# Nanobody mutants against a bacterial DUF960 domain-containing protein

Target, a bacterial DUF960 domain-containing protein: MFDDQKFLTRGVENEIPSWLINLMWHIVLTMEVEGKDCLQVFTLTKTPTGQHIIHEQEQPPYRYELDVPCDDAIDAKVFVIDDLTHSTMLLAEEY

Starting nanobody: QVQLQESGGGLVQPGGSLRLSCAASGSLSDLWIMGWYRQAPGKQREQVATITIGGSTKYADSVKGRFTISRDNAKNTVYLQMNSLKPEDTAVYYCNAFDPYDDSNGGTSWGQGTQVTVSS

Predicted structure:
């Protein structure tokens, strides 16, 4: 799961910095869990020093948090969805 | 894309120690997350330890208190100190790195792996 072709929506491409897109894919690729949910949820929050990232899935419950320094942090909610043939990253508002 | 070369694997008795090294082809200051993963025959690859560019670490429950991940930026090398080794630690150990500004494979790079065998 999440090991096939990857797609982005136009909204993600326009709003999310490339480094953050790459980081979210990396987090999904390297997450350690007994099973990956088809829906991965990212909550992105600006902090005084950079970007706060919360990554979650519902079943089984999993939560990971990361802070990284940067000067182009954003506030957004992003989904990564796997449909068994490909994965798509999209803004939550696009769902 | 950064190239990663692991070393330090081998055969060791239970209770023994090994130190794995992962040399990167570029500066570690470009690698925001590095880690060690392992895969035993017939099992899925699992995370062992990760370290961020800021020095924050995370460990699998099965290795906490026995393994330590560290970075040496001057040598462009990440280490995994493995103490109190058990037969269950037998696996191929892979180094992994993330460069947020490298678009190949979403910025993710893997080493070729080094074998660790814990056996009497």

All structures and binding effects here are model predictions, and experiments might show something different.

## W32→Y and P100→L

Nanobody W32 (CDR1, numbering sequentially along each chain) rests against target W19 and V68. P100 (CDR3) also touches W19, and its backbone hydrogen-bonds to target N22.

This mutant is a poorer predicted binder than the start. It has no reliable docked position, so its contacts are unknown. Losing proline's rigidity may loosen CDR3, though either mutation could be responsible.

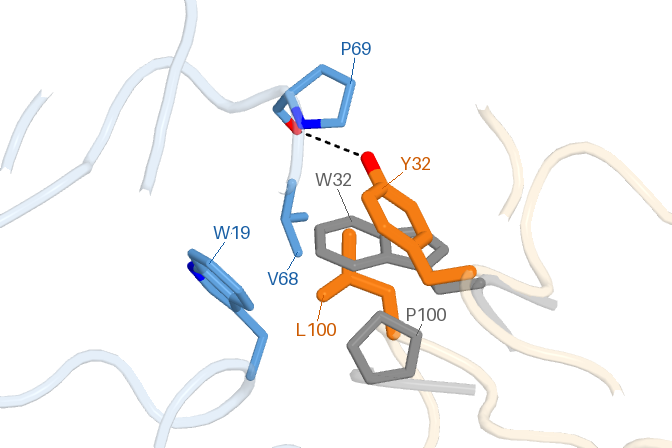
W32→Y and P100→L near target W19, V68 and P69, with old side chains gray, new ones orange and target residues blue. In every panel, a dashed line is a polar contact in that particular model; some don't hold up in repeat predictions, and the text doesn't count them.

## F98→W and P100→M

Nanobody F98 lies against the target helix at N22, L23 and H26, next to where P100 meets W19 and N22.

Predicted affinity is lower, and the model cannot settle on a binding mode. A larger ring and a more flexible backbone might both disturb the fit against the helix.

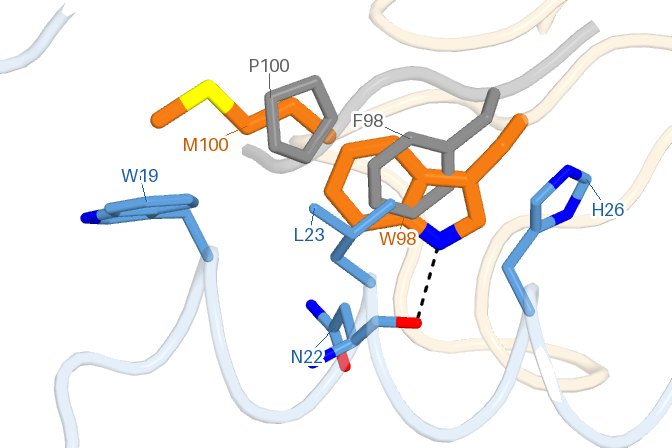
F98→W and P100→M beside target W19, N22, L23 and H26.

## A97→V, F98→Y and D103→Y

In CDR3, A97 only grazes target H26, F98 covers N22, L23 and H26, and D103 hydrogen-bonds to target S18 and N22.

Predicted binding is reduced, with no dependable placement. All these mutations add bulk, so crowding is plausible. The starting sequence remains the working design.

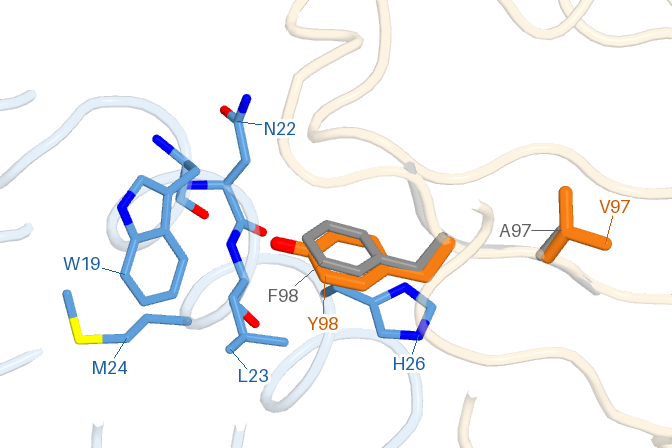
F98→Y and A97→V, laid onto the earlier pose, with target W19, N22, L23, M24 and H26.

## W32→I and G54→K

Nanobody W32 contacts target W19 and V68, while G54 in CDR2 has no steady partner.

The mutant is a much better predicted binder and becomes the working design. The pose shifts: I32 sits against target L23 and V68, K54 lies along D67 and P69, and nanobody I33 and T52 reach target L66. Nanobody Y37 leaves target T30, while D103 and T108 lose their hydrogen bonds to target N22 and H26, respectively.

The smaller isoleucine may let the nanobody settle onto the hydrophobic surface between helix and strand, while lysine extends the contact along the strand. Their contributions cannot be separated.

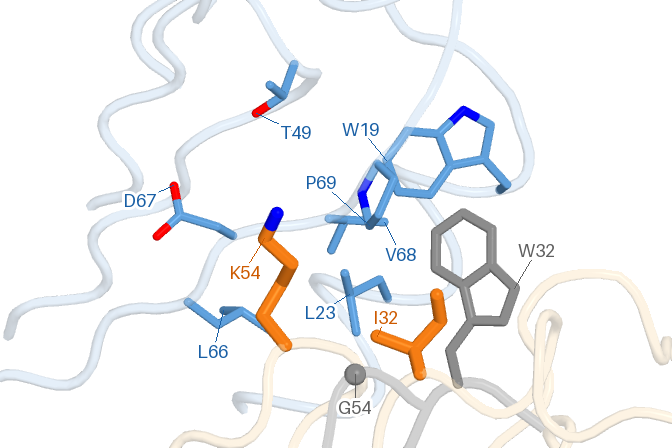
W32→I and G54→K among target W19, L23, T49, L66, D67, V68 and P69.

## I32→T, K58→M and P100→I

Nanobody I32 touches target L23 and V68. K58 hydrogen-bonds to target Y62 and leans on Y64, and P100 meets W19 and N22.

Predicted binding is far weaker, and no trustworthy pose emerges. Threonine brings a hydroxyl to a greasy spot, methionine cannot donate lysine's hydrogen bond, and isoleucine lacks proline's constraint. Any of these could matter.

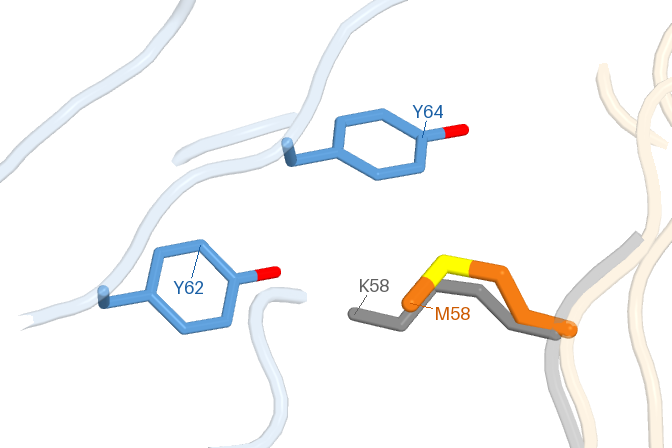
K58→M, laid onto the earlier pose, with target Y62 and Y64.

## I33→K, T52→L and I53→N

Nanobody I33 and T52 both contact target L66, and I53 brushes D67, V68 and P69.

This is expected to be a much weaker binder, and its docking is uncertain. A charge beside the target's leucine could be costly, as could extra bulk at position 52.

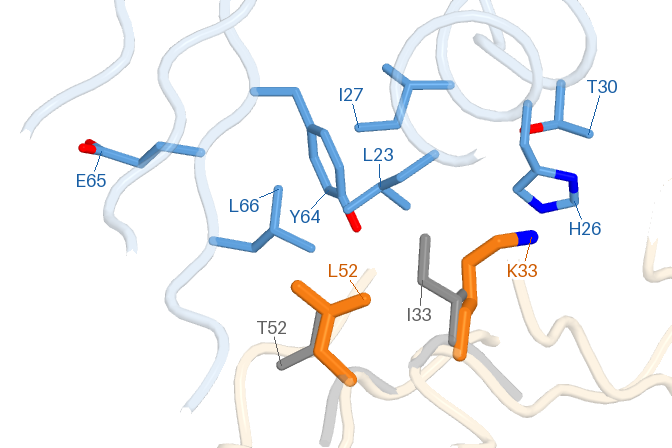
I33→K and T52→L, laid onto the earlier pose, with target L23, H26, I27, T30, Y64, E65 and L66.

## S29→D and I32→W

Nanobody S29 makes no lasting contact, whereas I32 nestles against target L23 and V68.

Predicted affinity is much lower, with no well-defined complex. Restoring tryptophan may obstruct the shifted pose, but the added aspartate could also contribute.

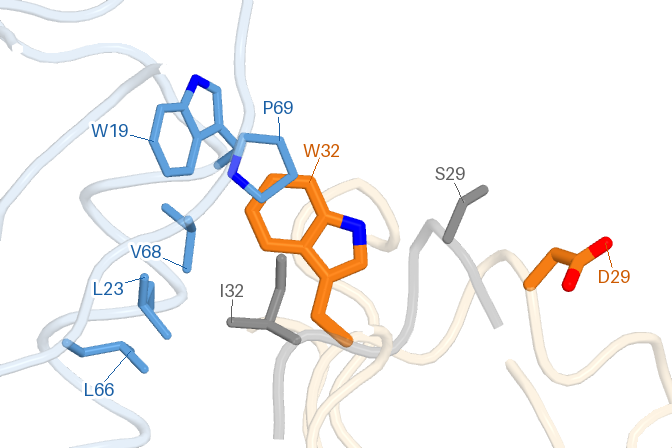
I32→W and S29→D near target W19, L23, L66, V68 and P69.

## M34→I, K54→Y and K58→S

Nanobody M34 has no steady target contact. K54 runs along target D67 and P69, and K58 engages Y62 and Y64.

The result is a far poorer predicted binder that the model cannot place reliably. Removing both lysines may weaken CDR2's hold on this acidic target, and the usually buried position 34 could affect loop shape.

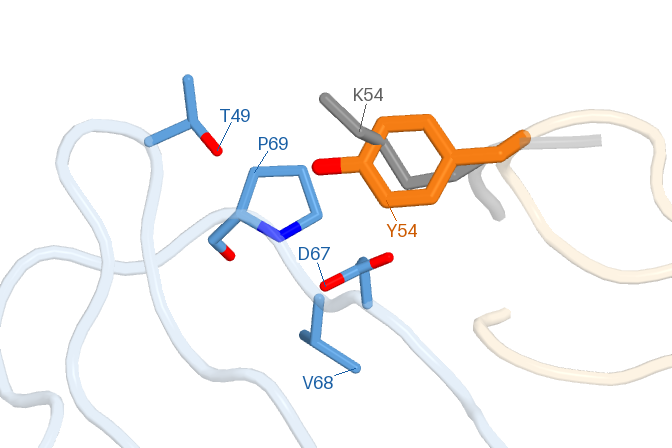
K54→Y with target T49, D67, V68 and P69.

## S56→A and S104→E

Neither nanobody serine, in CDR2 or CDR3, contacts the target consistently.

Predicted binding is greatly reduced. The new side chains find no partners either, but P100 loses its backbone hydrogen bond to target N22. Nanobody I33 gains target L23, and the framework approaches target E32, where Q47 makes a backbone hydrogen bond and E46 brings like charges together. That repulsion may contribute, although the contacts do not clearly explain so large a drop.

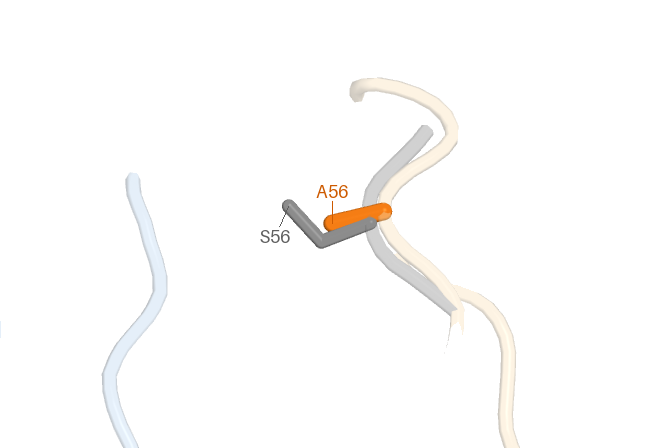
S56→A, with no target residue close enough to draw.

## T52→A and S56→A

Nanobody T52 touches target L66, and S56 has no regular partner.

Predicted binding is improved, and both alanines enter the working design. A52 and A56 each contact target L66, while nanobody I33 lets go of it. Small nonpolar side chains probably let CDR2 lie closer to the leucine. Since S56→A also appeared in the previous mutant, its effect may depend on the accompanying mutation.

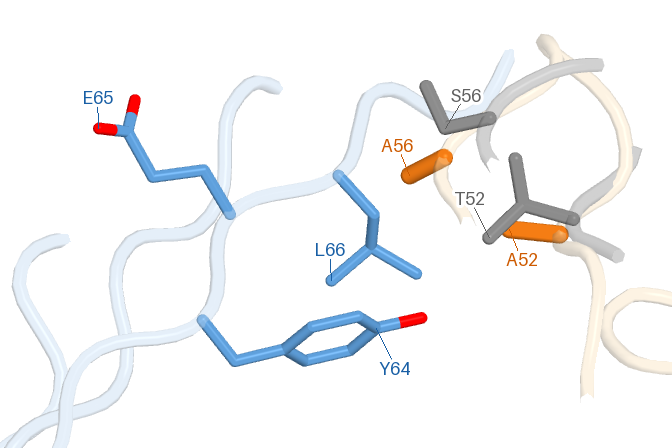
T52→A and S56→A beside target Y64, E65 and L66.

## I33→N and Y101→R

Nanobody I33 now only skims target L23 and H26, while Y101 rests on target W19.

The mutant is expected to be a far weaker binder. It docks differently, with N33 hydrogen-bonding to target H26, and R101 touching W19 and forming a salt bridge with D72. These polar contacts apparently fail to compensate for the altered pose.

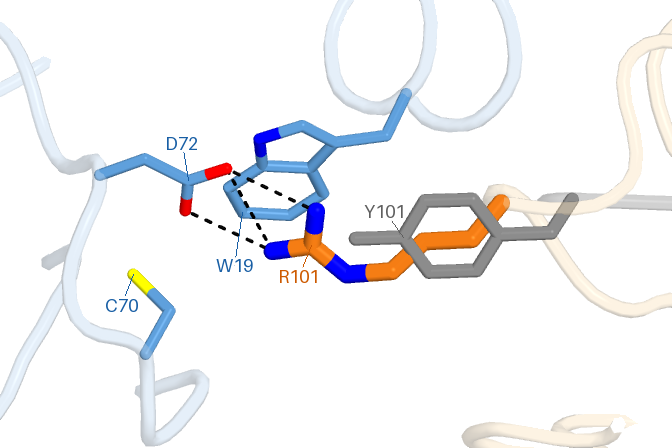
Y101→R with target W19, C70 and D72.

## K54→Y and A56→S

Nanobody K54 contacts target D67 and P69, and A56 contacts L66.

Predicted affinity is lower. Y54 keeps P69 but loses D67, and S56 trades L66 for contact with target Y64 and a hydrogen bond to the E65 backbone. The lost nonpolar contact, or the lost positive charge near D67, may outweigh that bond.

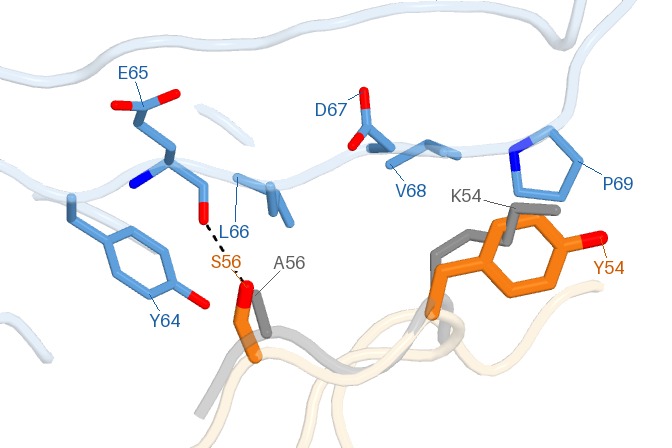
A56→S and K54→Y along target Y64, E65, L66, D67, V68 and P69.

## I53→N and F98→L

Nanobody I53 lightly touches target D67, V68 and P69, while F98 spans N22, L23 and H26.

Predicted binding is much weaker, and the pose is unresolved. Leucine may cover the helix less well than a flat ring, though I53→N also featured in an earlier losing mutant.

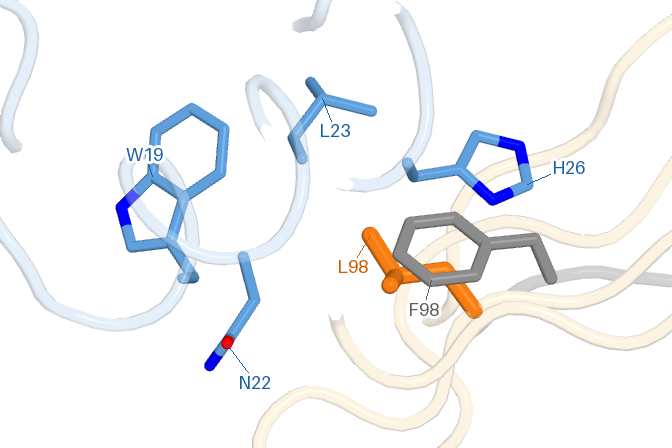
F98→L with target W19, N22, L23 and H26.

## I53→W and F98→R

The same nanobody residues are replaced: I53 at the fringe of the target strand, and F98 against the helix.

This mutant is a much poorer predicted binder, with no convincing docked arrangement. Arginine would put a charge near target L23, and tryptophan might crowd CDR2.

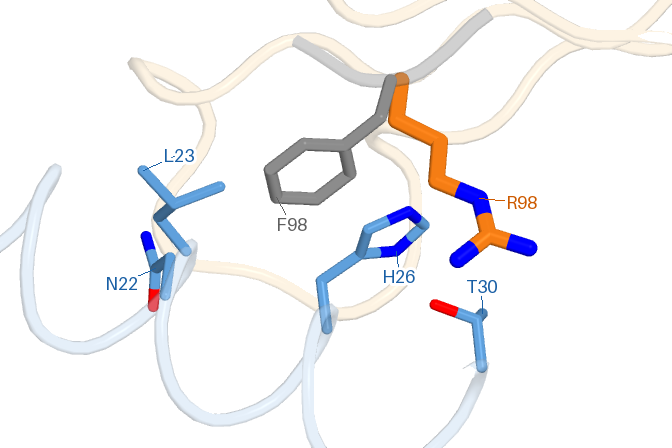
F98→R, laid onto the earlier pose, with target N22, L23, H26 and T30.

## T57→N and F98→W

Nanobody T57 makes glancing contact with target Y64, and F98 sits on N22, L23 and H26.

Predicted affinity is far lower. W98 keeps those helix contacts and adds a hydrogen bond to H26, while N57 has no steady partner. In CDR2, A56 loses target L66, I53 takes over P69 from K54, and K54 forms a backbone-to-backbone hydrogen bond with D67. Either mutation might have unseated this loop.

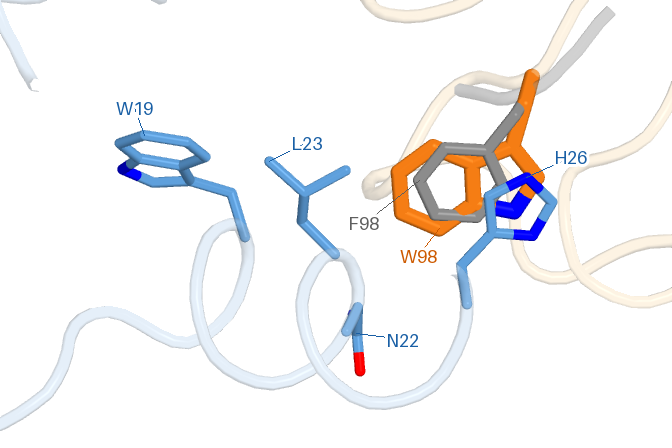
F98→W against target W19, N22, L23 and H26.

## I32→T and F98→L

Nanobody I32 and F98 share target L23, with I32 also reaching V68 and F98 reaching N22 and H26.

Predicted binding is sharply reduced, and the model finds no consistent placement. Both mutations trim hydrophobic surface around L23, which is a plausible cause.

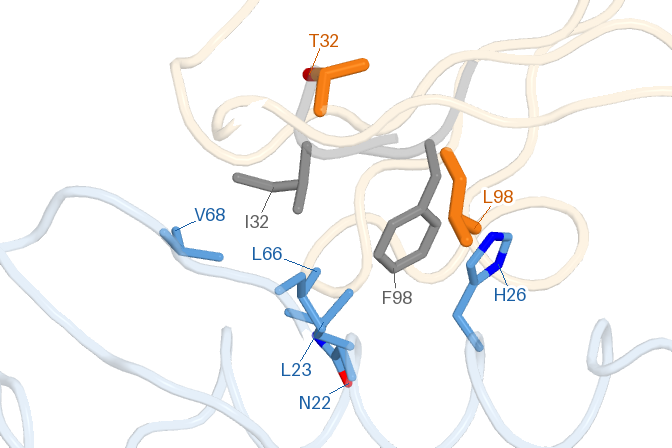
F98→L and I32→T, laid onto the earlier pose, with target N22, L23, H26, L66 and V68.

## Y101→R, D103→T and N105→D

Nanobody Y101 contacts target W19. Neither D103 nor N105 has a steady partner in the working design.

The mutant is expected to be a stronger binder, and all three mutations are carried forward. R101 stays on W19, without the salt bridge seen earlier, and T103 and D105 remain unengaged. Elsewhere, nanobody Q47 hydrogen-bonds to target E32, A56 gains Y64 and P100 gains L23.

Arginine's flat, charged end suits a tryptophan ring, but the gain could equally come from a reshaped CDR3. It does suggest that I33→N was the main problem in the earlier arginine mutant.

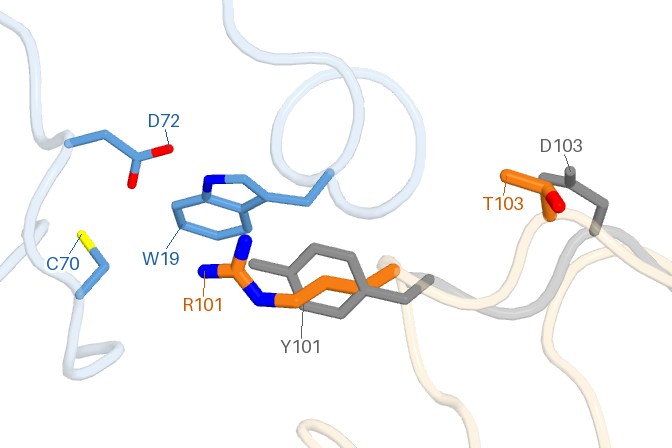
Y101→R and D103→T near target W19, C70 and D72.

## T57→G and R101→K

Nanobody T57 just reaches target Y64, and R101 lies against W19.

Predicted binding is weaker. K101 still touches W19, but G57 makes no steady contact, A56 loses target Y64 and L66, and K54 gives up P69 while gaining a backbone hydrogen bond with D67. With the losses concentrated in CDR2, glycine's flexibility is a reasonable suspect, though lysine is not cleared.

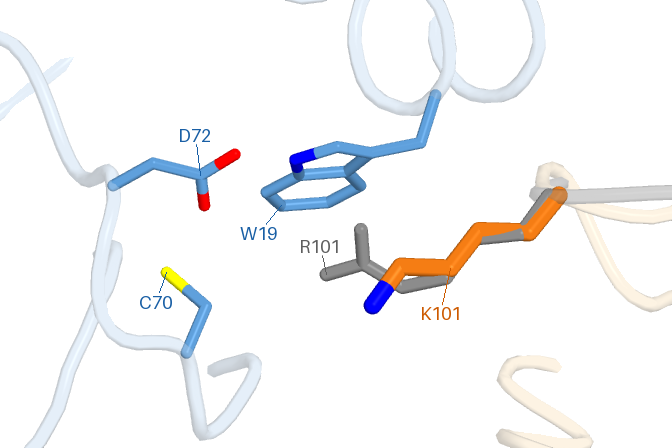
R101→K with target W19, C70 and D72.

## What the predictions favor against this target

The best design carries W32→I, T52→A, G54→K, S56→A, Y101→R, D103→T and N105→D. It is a far better predicted binder than the start, with a confidently modelled interface.

Final nanobody: QVQLQESGGGLVQPGGSLRLSCAASGSLSDLIIMGWYRQAPGKQREQVATIAIKGATKYADSVKGRFTISRDNAKNTVYLQMNSLKPEDTAVYYCNAFDPRDTSDGGTSWGQGTQVTVSS

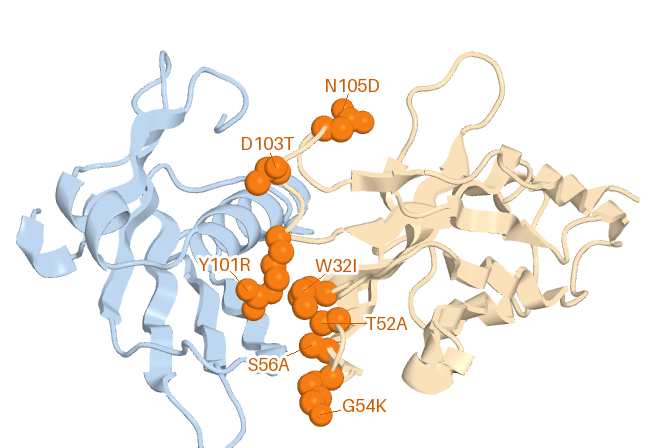
The final complex, with the target pale blue, the nanobody pale orange and side chains that differ from the start as orange spheres.

The predictions favor covering the target's helix and neighboring strand together. On the helix, they favor nanobody F98 against target N22, L23 and H26, a rigid P100 at W19, N22 and L23, and arginine at 101 against W19. A medium-sized hydrophobic side chain, I32, links target L23 to V68.

Along the strand, they favor small nonpolar residues at nanobody positions 52 and 56 around target L66, and long lysines at 54 (target D67 and P69) and 58 (target Y64). Framework Q47 adds hydrogen bonds to target E32 and the T30 backbone.

Avoid replacing nanobody F98, P100 or T57, putting aromatic or polar residues at 32, making 33 polar, or trading the L66 contact for a hydrogen bond. Because the mutations always came in combinations, these preferences for individual positions remain inferences.